Designing a minibinder against dCTP deaminase

Let's begin with a histidine. It sits on a strand of our target, dCTP deaminase from Hyphomicrobiales, and offers a polar ring among greasy isoleucines and leucines. Against this surface we place a helical binder of 90 residues. Every structure and every effect on binding here is a computed prediction, and none is measured.

Here is the target: MILTDRDILDAIAEGSVAIEPPPPAEFYAPNGVDLRLDTRLTLYRDPAEDEDPVIDPAGPGYSFREAITRMADDIEIGEAGFVLDPGRLVLGWTLERVDLRPGARLAARVEGKSSLARIGLIVHLTAPTIHAGSTGRIQLEIINLGPRPIRLRAGMKVCQLILEQTLGVPQRGYGGQFAGQRAAG

And here is the starting binder: GKNKTLMKIFKALAIYIRMVAAAGEERLFREGIDVLYMRAEHPFFSDYKEDLERIARLLRRYAETRDEKILEEILNIIEEMYKRAEKLAQ

Predicted starting complex, target first:
Amino acid sequence: MILTDRDILDAIAEGSVAIEPPPPAEFYAPNGVDLRLDTRLTLYRDPAEDEDPVIDPAGPGYSFREAITRMADDIEIGEAGFVLDPGRLVLGWTLERVDLRPGARLAARVEGKSSLARIGLIVHLTAPTIHAGSTGRIQLEIINLGPRPIRLRAGMKVCQLILEQTLGVPQRGYGGQFAGQRAAG
Amino acid sequence: GKNKTLMKIFKALAIYIRMVAAAGEERLFREGIDVLYMRAEHPFFSDYKEDLERIARLLRRYAETRDEKILEEILNIIEEMYKRAEKLAQ
């Protein structure tokens, strides 16, 4: 069942979820809370002319960390913002850390904002479920499918956080397969 | 120009569709379908309106059936849109 704004605030007060920095009251909608864009982006480079352009993630010895270092750079969004051209994909993060207490009967999801989708800005492509025990900032895959360049600014509202009550406490906590893989602030 | 921008967008659209399909989540399918209809209604994409609407209908069917032939059809339509923009960009 989806939490209302009151349920989210109650869960924060009880310590079942922590959102830091706390979103202002006006970010709350009836069934979610807006989150903002952090200053950091990861930008993909074009392959060099003499470079094999193919990424083989199923290949032997593949490391995402090594691949991303080779094909992308991290930047900070400056005071003038970052202009995202049509057809470009970047990685970003939420400003807010979202921590779900282990043992909570909660999960969370990220949803895009329809106002941004209308101009062609899509801000989450894979949007995995955020499980109890999960901590940290939420990584975003940001793509411009619109005809115009879009200026990204640090601190802009970028997505919505939706919390849902789970039927029970998961037997396998978030310490399993993907613990600690979200970007840290 | 317009057609070079369309080439970039259609390449990105294919990536977007593949990622939505790989994630397999109902809410992402609904969002993707809405994105496609929004693009179809935008004057910039007027020459591709019917193509974008067809992709949206096929994506709904893929979400319901998970038939990989439907995903392949979607990607083929996008490839033809790219080729058309490429030809017009010359």

That histidine is the target's H124, and the binder's E31 starts out hydrogen-bonded to it. The binder's first helix lays T5, I9, A12, Y16 and M19 across target residues P86, G87, I122, L125, I143 and L145. Its second helix runs from the target's R109 to R118, and the following loop meets target P147. Each trial mutates the best design so far, which we call the template.

Trial 1. The variant with T5->S and A12->Q has far lower predicted affinity than the template. Both positions lie in the binder's first helix, where T5 rests on target P86 and A12 fits against target G87 and I143. The variant cannot be placed on the target with confidence. Glutamine may be too long for alanine's space, but serine also gives up a methyl group, and we cannot separate the two effects.

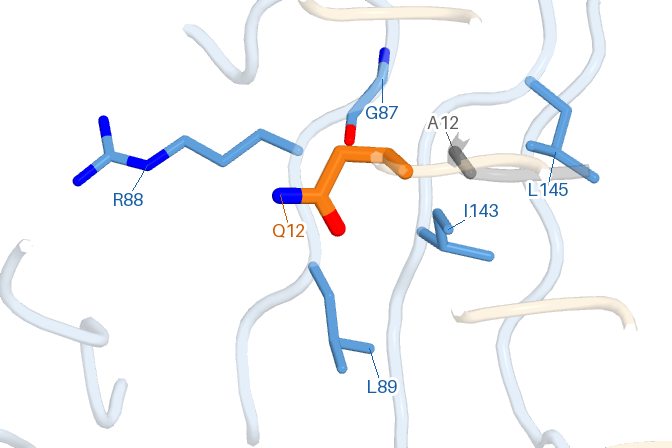
A12->Q near target G87 and I143, with the old side chain gray, the new one orange and the target's residues blue. Each close-up shows one of several predicted models, with close polar atoms joined by dashes; the text follows the consensus of the predictions, so the two can differ.

Trial 2. With A23->Y and H42->V, the binder is predicted to hold the target less tightly. In the first helix, tyrosine turns a glancing contact with target T126 into a substantial one. In the loop, valine only grazes target P147, as histidine does. These contacts don't explain the loss, and we keep the template.

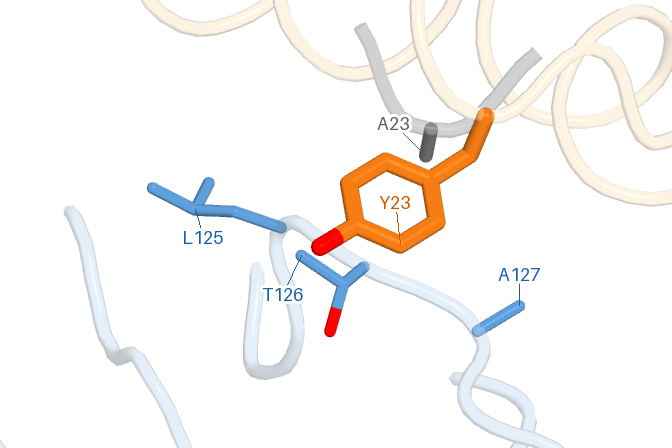
A23->Y beside target L125, T126 and A127.

Trial 3. If you make H42->R alone, predicted binding goes down. This loop position gives up its faint contact with target P147, and arginine finds no lasting partner. Elsewhere, binder R27 gains a hydrogen bond to the backbone of target V110, so notice that a new hydrogen bond need not mean a better design.

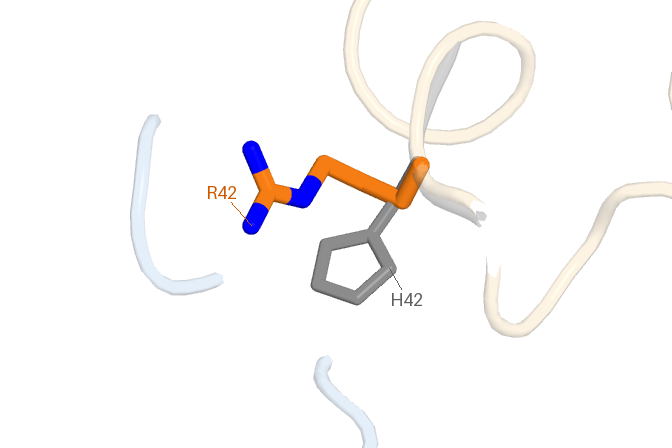
H42->R, with the old binder laid onto the new pose and no target residue close enough to draw.

Trial 4. For A12->L with F44->L, modelled affinity is far below the template's. Binder A12 normally nestles against target G87 and I143, while F44, in the loop, leans on target P147. No reliable arrangement emerges for the variant. Crowding at position 12 is plausible, as is the loss of an aromatic ring against proline.

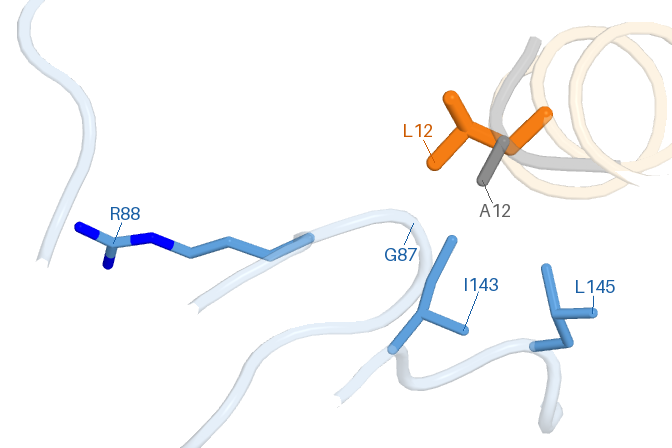
A12->L among target G87, I143 and L145.

Trial 5. With Y16->M and R39->Y, the modelled binder appears to bind less tightly. In the first helix, methionine keeps target L125 and L145 but loses I122. In the second, tyrosine trades arginine's hydrogen bond to the target's R118 backbone for one to its G120 backbone, and lies against G120 and L145. Either lost interaction could outweigh those gains.

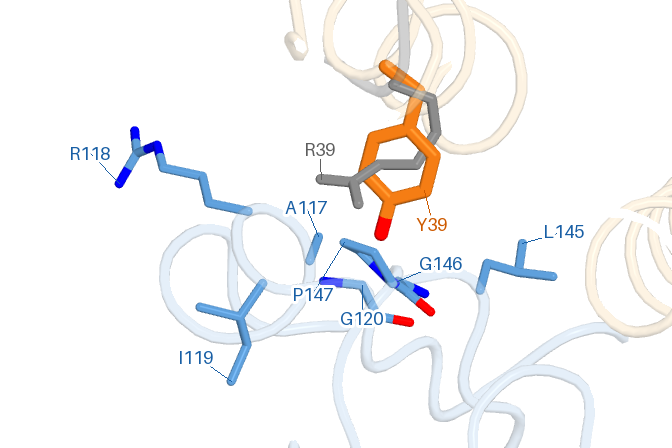
R39->Y beside target R118, G120 and L145.

Trial 6. Make F45->K, and predicted binding falls steeply. This is instructive, because the loop phenylalanine only brushes target L145 and P147, yet with lysine there the binder has no dependable placement. Perhaps the ring supports the binder's own loop, or perhaps a charge is unwelcome beside that nonpolar patch.

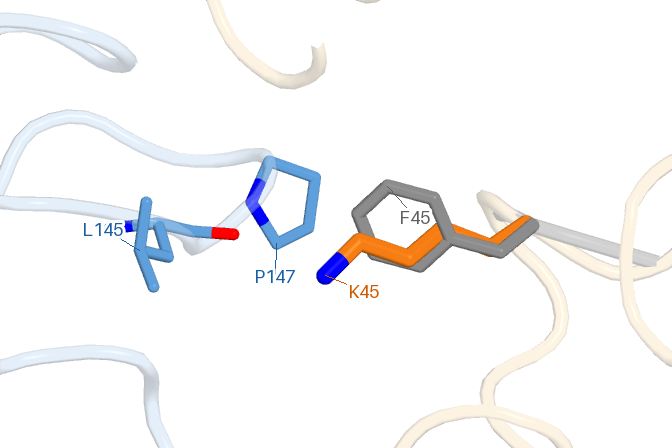
F45->K near target L145 and P147, with the variant laid onto the earlier design's pose.

Trial 7. The variant carrying A12->R and M38->W has much lower computed affinity. In the template, A12 sits against target G87 and I143, and M38, in the second helix, covers target A117 and R118. Both replacements add bulk, and the binding arrangement becomes uncertain. Every enlargement of A12 so far accompanies a large loss, which suggests a tight space, though each comes with another mutation.

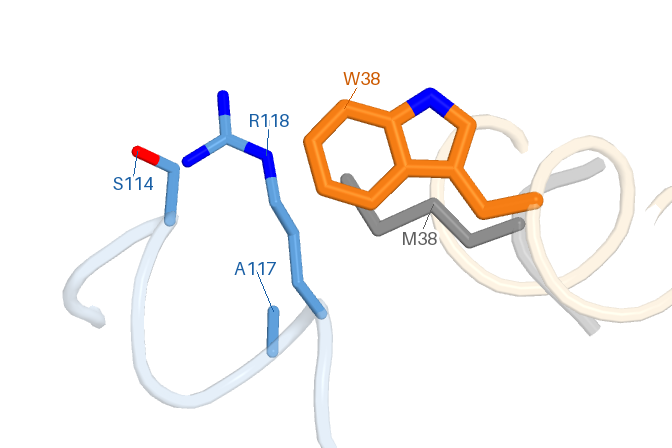
M38->W near target S114, A117 and R118, with the variant laid onto the earlier design's pose.

Trial 8. With I9->L, we get a weaker predicted grip on the target. This first-helix isoleucine contacts target P86 and L145, and leucine keeps both while adding G146. The contacts alone don't account for the decline, although moving the side chain's branch point might spoil the fit.

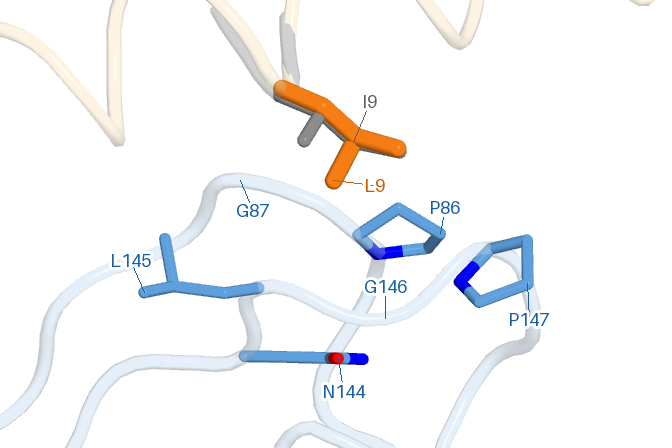
I9->L beside target P86, L145 and G146.

Trial 9. If you introduce K8->E and F44->W, computed binding drops sharply. Binder K8, in the first helix, skims target P86 and G87, while F44 rests on target P147. The variant's position is too uncertain for us to read new contacts. Reversing the charge or enlarging the ring could each be responsible.

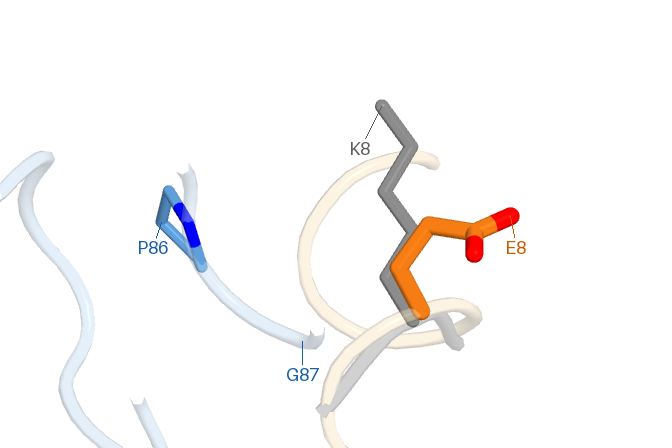
K8->E next to target P86 and G87.

Trial 10. For V20->L with F44->L, expected affinity is far lower than the template's. Binder V20, in the first helix, lightly touches target L125, and F44 contacts target P147. Once more, no trustworthy complex emerges. F44->L is shared with trial 4, which casts suspicion on losing that ring without isolating it.

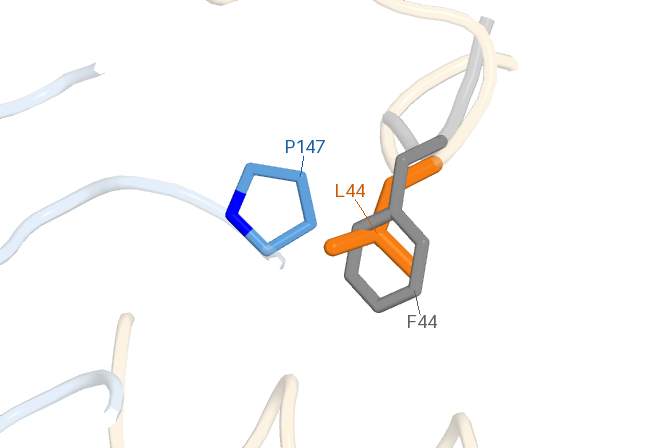
F44->L beside target P147, with the variant laid onto the earlier design's pose.

Trial 11. With R39->K and F45->A, the binder is predicted to bind far less tightly, and its placement is unresolved. Lysine keeps the charge but may not reproduce arginine's hydrogen bond to the backbone of target R118. Alanine removes the ring near target L145 and P147, echoing trial 6, where replacing F45 alone is enough for a large loss.

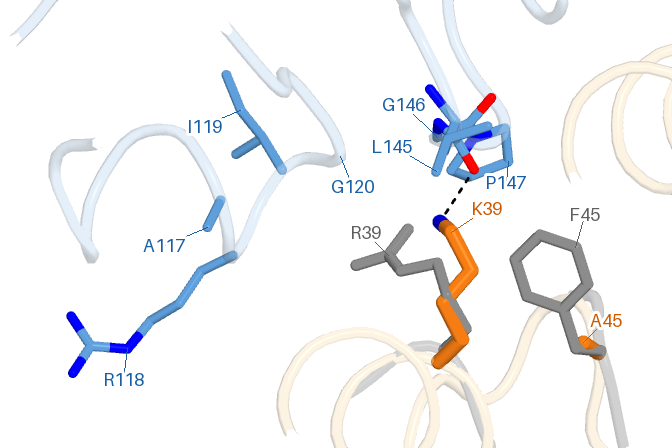
R39->K and F45->A near target R118, G120, L145 and P147.

Trial 12. Put in T5->K and A23->M, and modelled binding goes far down. These positions lie toward opposite ends of the first helix, with T5 against target P86 and A23 just reaching target T126. Longer side chains may be hard to accommodate, but without a credible complex that remains a guess. Our template is still the starting design.

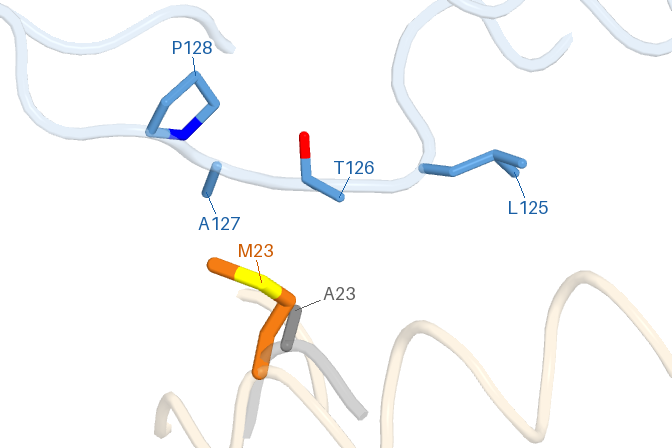
A23->M alongside target L125, T126, A127 and P128.

Trial 13. The variant with L28->H and R39->F has higher predicted affinity and becomes the template. Both mutations are in the second helix. Where leucine contacts target T126 and A127, histidine lies against H124 and T126 and hydrogen-bonds to the target's L125 backbone, something a leucine side chain cannot do. Phenylalanine loses the bond to target R118 and settles on G120 and L145. Meanwhile, binder M19 reaches target E141, and binder R27 bonds to the backbone of target V110. Histidine's mix of packing and polarity is an attractive explanation, but the mutations arrive together.

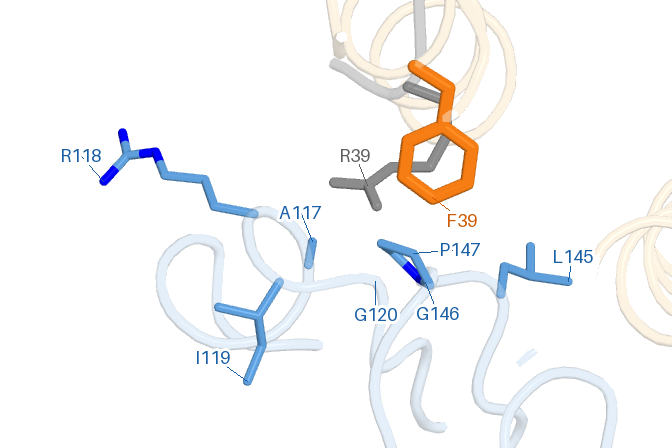
R39->F near target R118, G120 and L145.

Trial 14. With K8->L and V35->L, the computed hold on the target is much weaker. Binder K8 has only marginal contact with target P86 and G87, whereas V35, in the second helix, sits directly on target I122. The variant finds no convincing placement. Leucine may overfill valine's space, though losing the lysine could also matter.

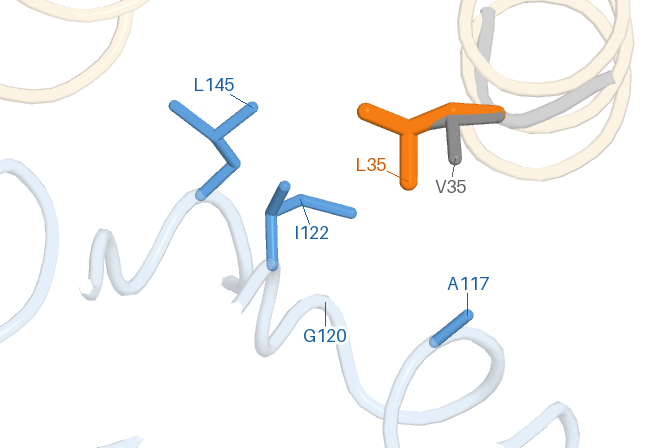
V35->L among target A117, G120, I122 and L145.

Trial 15. If you make R27->H, predicted binding goes up, and we carry the mutation forward. This second-helix arginine bonds to the backbone of target V110, but it also presses against target R109, putting positive charges together. Histidine, shorter and mostly neutral, keeps only a light touch on V110. The likely inference is that easing the repulsion is worth more than the hydrogen bond.

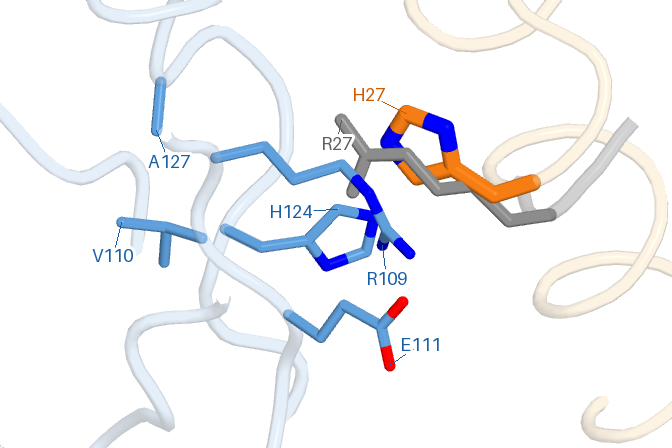
R27->H beside target R109, V110 and E111.

Trial 16. For Y16->E with E31->Q, predicted affinity is far below the template's. Binder Y16 now lies on target I122, I143 and L145. Glutamate keeps L145 and hydrogen-bonds to target H124, but abandons both isoleucines. Position 31, in the second helix, makes only faint contacts before and after. Binder H28 also loses its bond to target L125, and binder M38 leaves target A117. Putting a charge on a greasy patch is a plausible cause, though it is not tested alone.

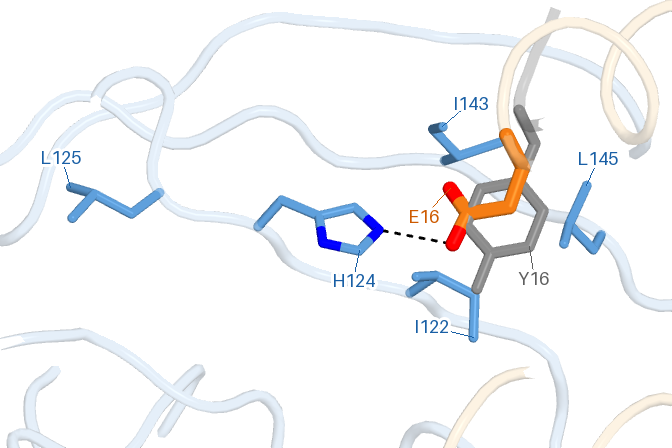
Y16->E among target I122, H124, I143 and L145.

Trial 17. With M19->Y, the binder is expected to bind much less tightly. This first-helix position exchanges contact with target E141 for L125 and T126. The effects spread: binder I9 leaves target L145, binder V35 leaves target I122, and binder H28 loses its bond to the target's L125 backbone. The rigid ring seems to displace both helices where flexible methionine fits.

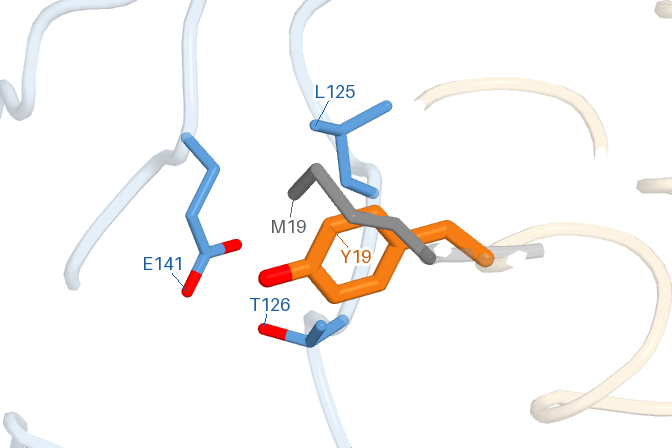
M19->Y near target L125, T126 and E141.

Trial 18. Make F39->R and L88->A, and predicted binding rises, giving us a new template. Arginine gives up phenylalanine's contact with target G120, keeps L145, and restores the hydrogen bond to the target's R118 backbone. Binder H42 now rests on target P147, and binder E31 meets target E111 despite their like charges. Binder position 88, in the fourth helix, has no persistent target contact either way. Arginine is therefore the likelier contributor, although an indirect effect of alanine remains possible.

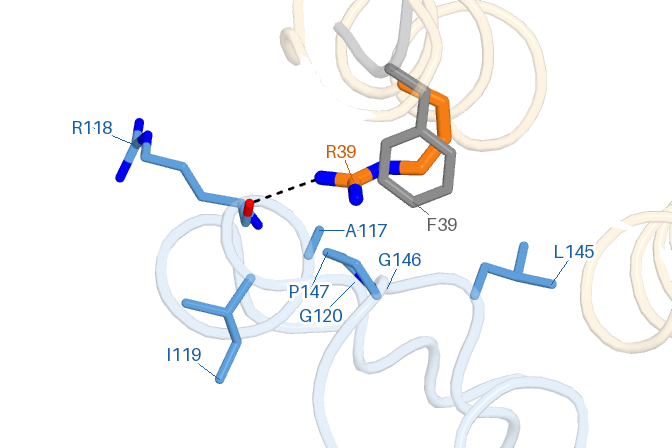
F39->R beside target R118, G120 and L145.

That last template is our best design overall: GKNKTLMKIFKALAIYIRMVAAAGEEHHFREGIDVLYMRAEHPFFSDYKEDLERIARLLRRYAETRDEKILEEILNIIEEMYKRAEKAAQ

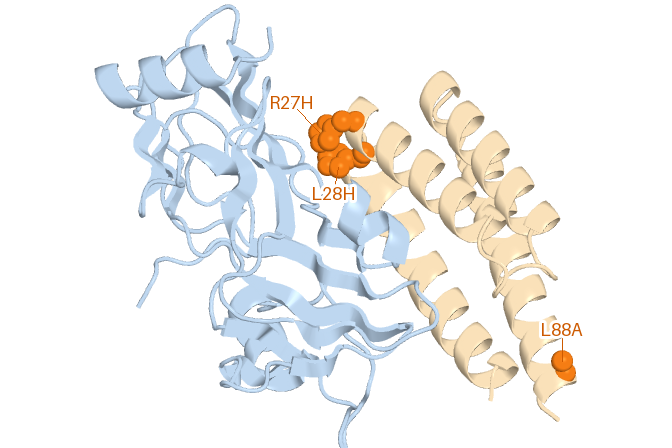
The whole final complex, with the target pale blue, the binder pale orange and the side chains that differ from the start as orange spheres.

It differs from the start by R27->H, L28->H and L88->A, since position 39 returns to arginine. Its predicted binding is far better than the starting design's, and its interface is modelled with confidence.

So what does this target want? Along the binder's first helix, the predictions favor a closely fitted, mostly nonpolar face: isoleucine at 9 against target P86 and L145, probably a small residue at 12 against G87, an aromatic ring at 16 over I122, I143 and L145, and flexible methionine at 19 beside H124 and E141. Binder V35 and M38 continue that surface over target I122, A117 and R118.

On the second helix, they favor side chains that both pack and reach the target's backbone, with histidine at 28 bonding to L125 and arginine at 39 bonding to R118. They also prefer histidine to arginine at 27, beside target R109. Charge matching nearby remains imperfect: binder R30 forms a salt bridge with target E111 but lies near R109, and binder E31 bonds to the backbone of target G112 while close to E111.

Finally, the predictions favor keeping the binder's H42, F44 and F45 around target P147. The clearest things to avoid are positive charges at 42 and 45, tyrosine at 19 and even leucine at 9. Paired mutations add more tentative warnings against extra bulk at 12 and 35, a charge at 16, and replacing the phenylalanine at 44.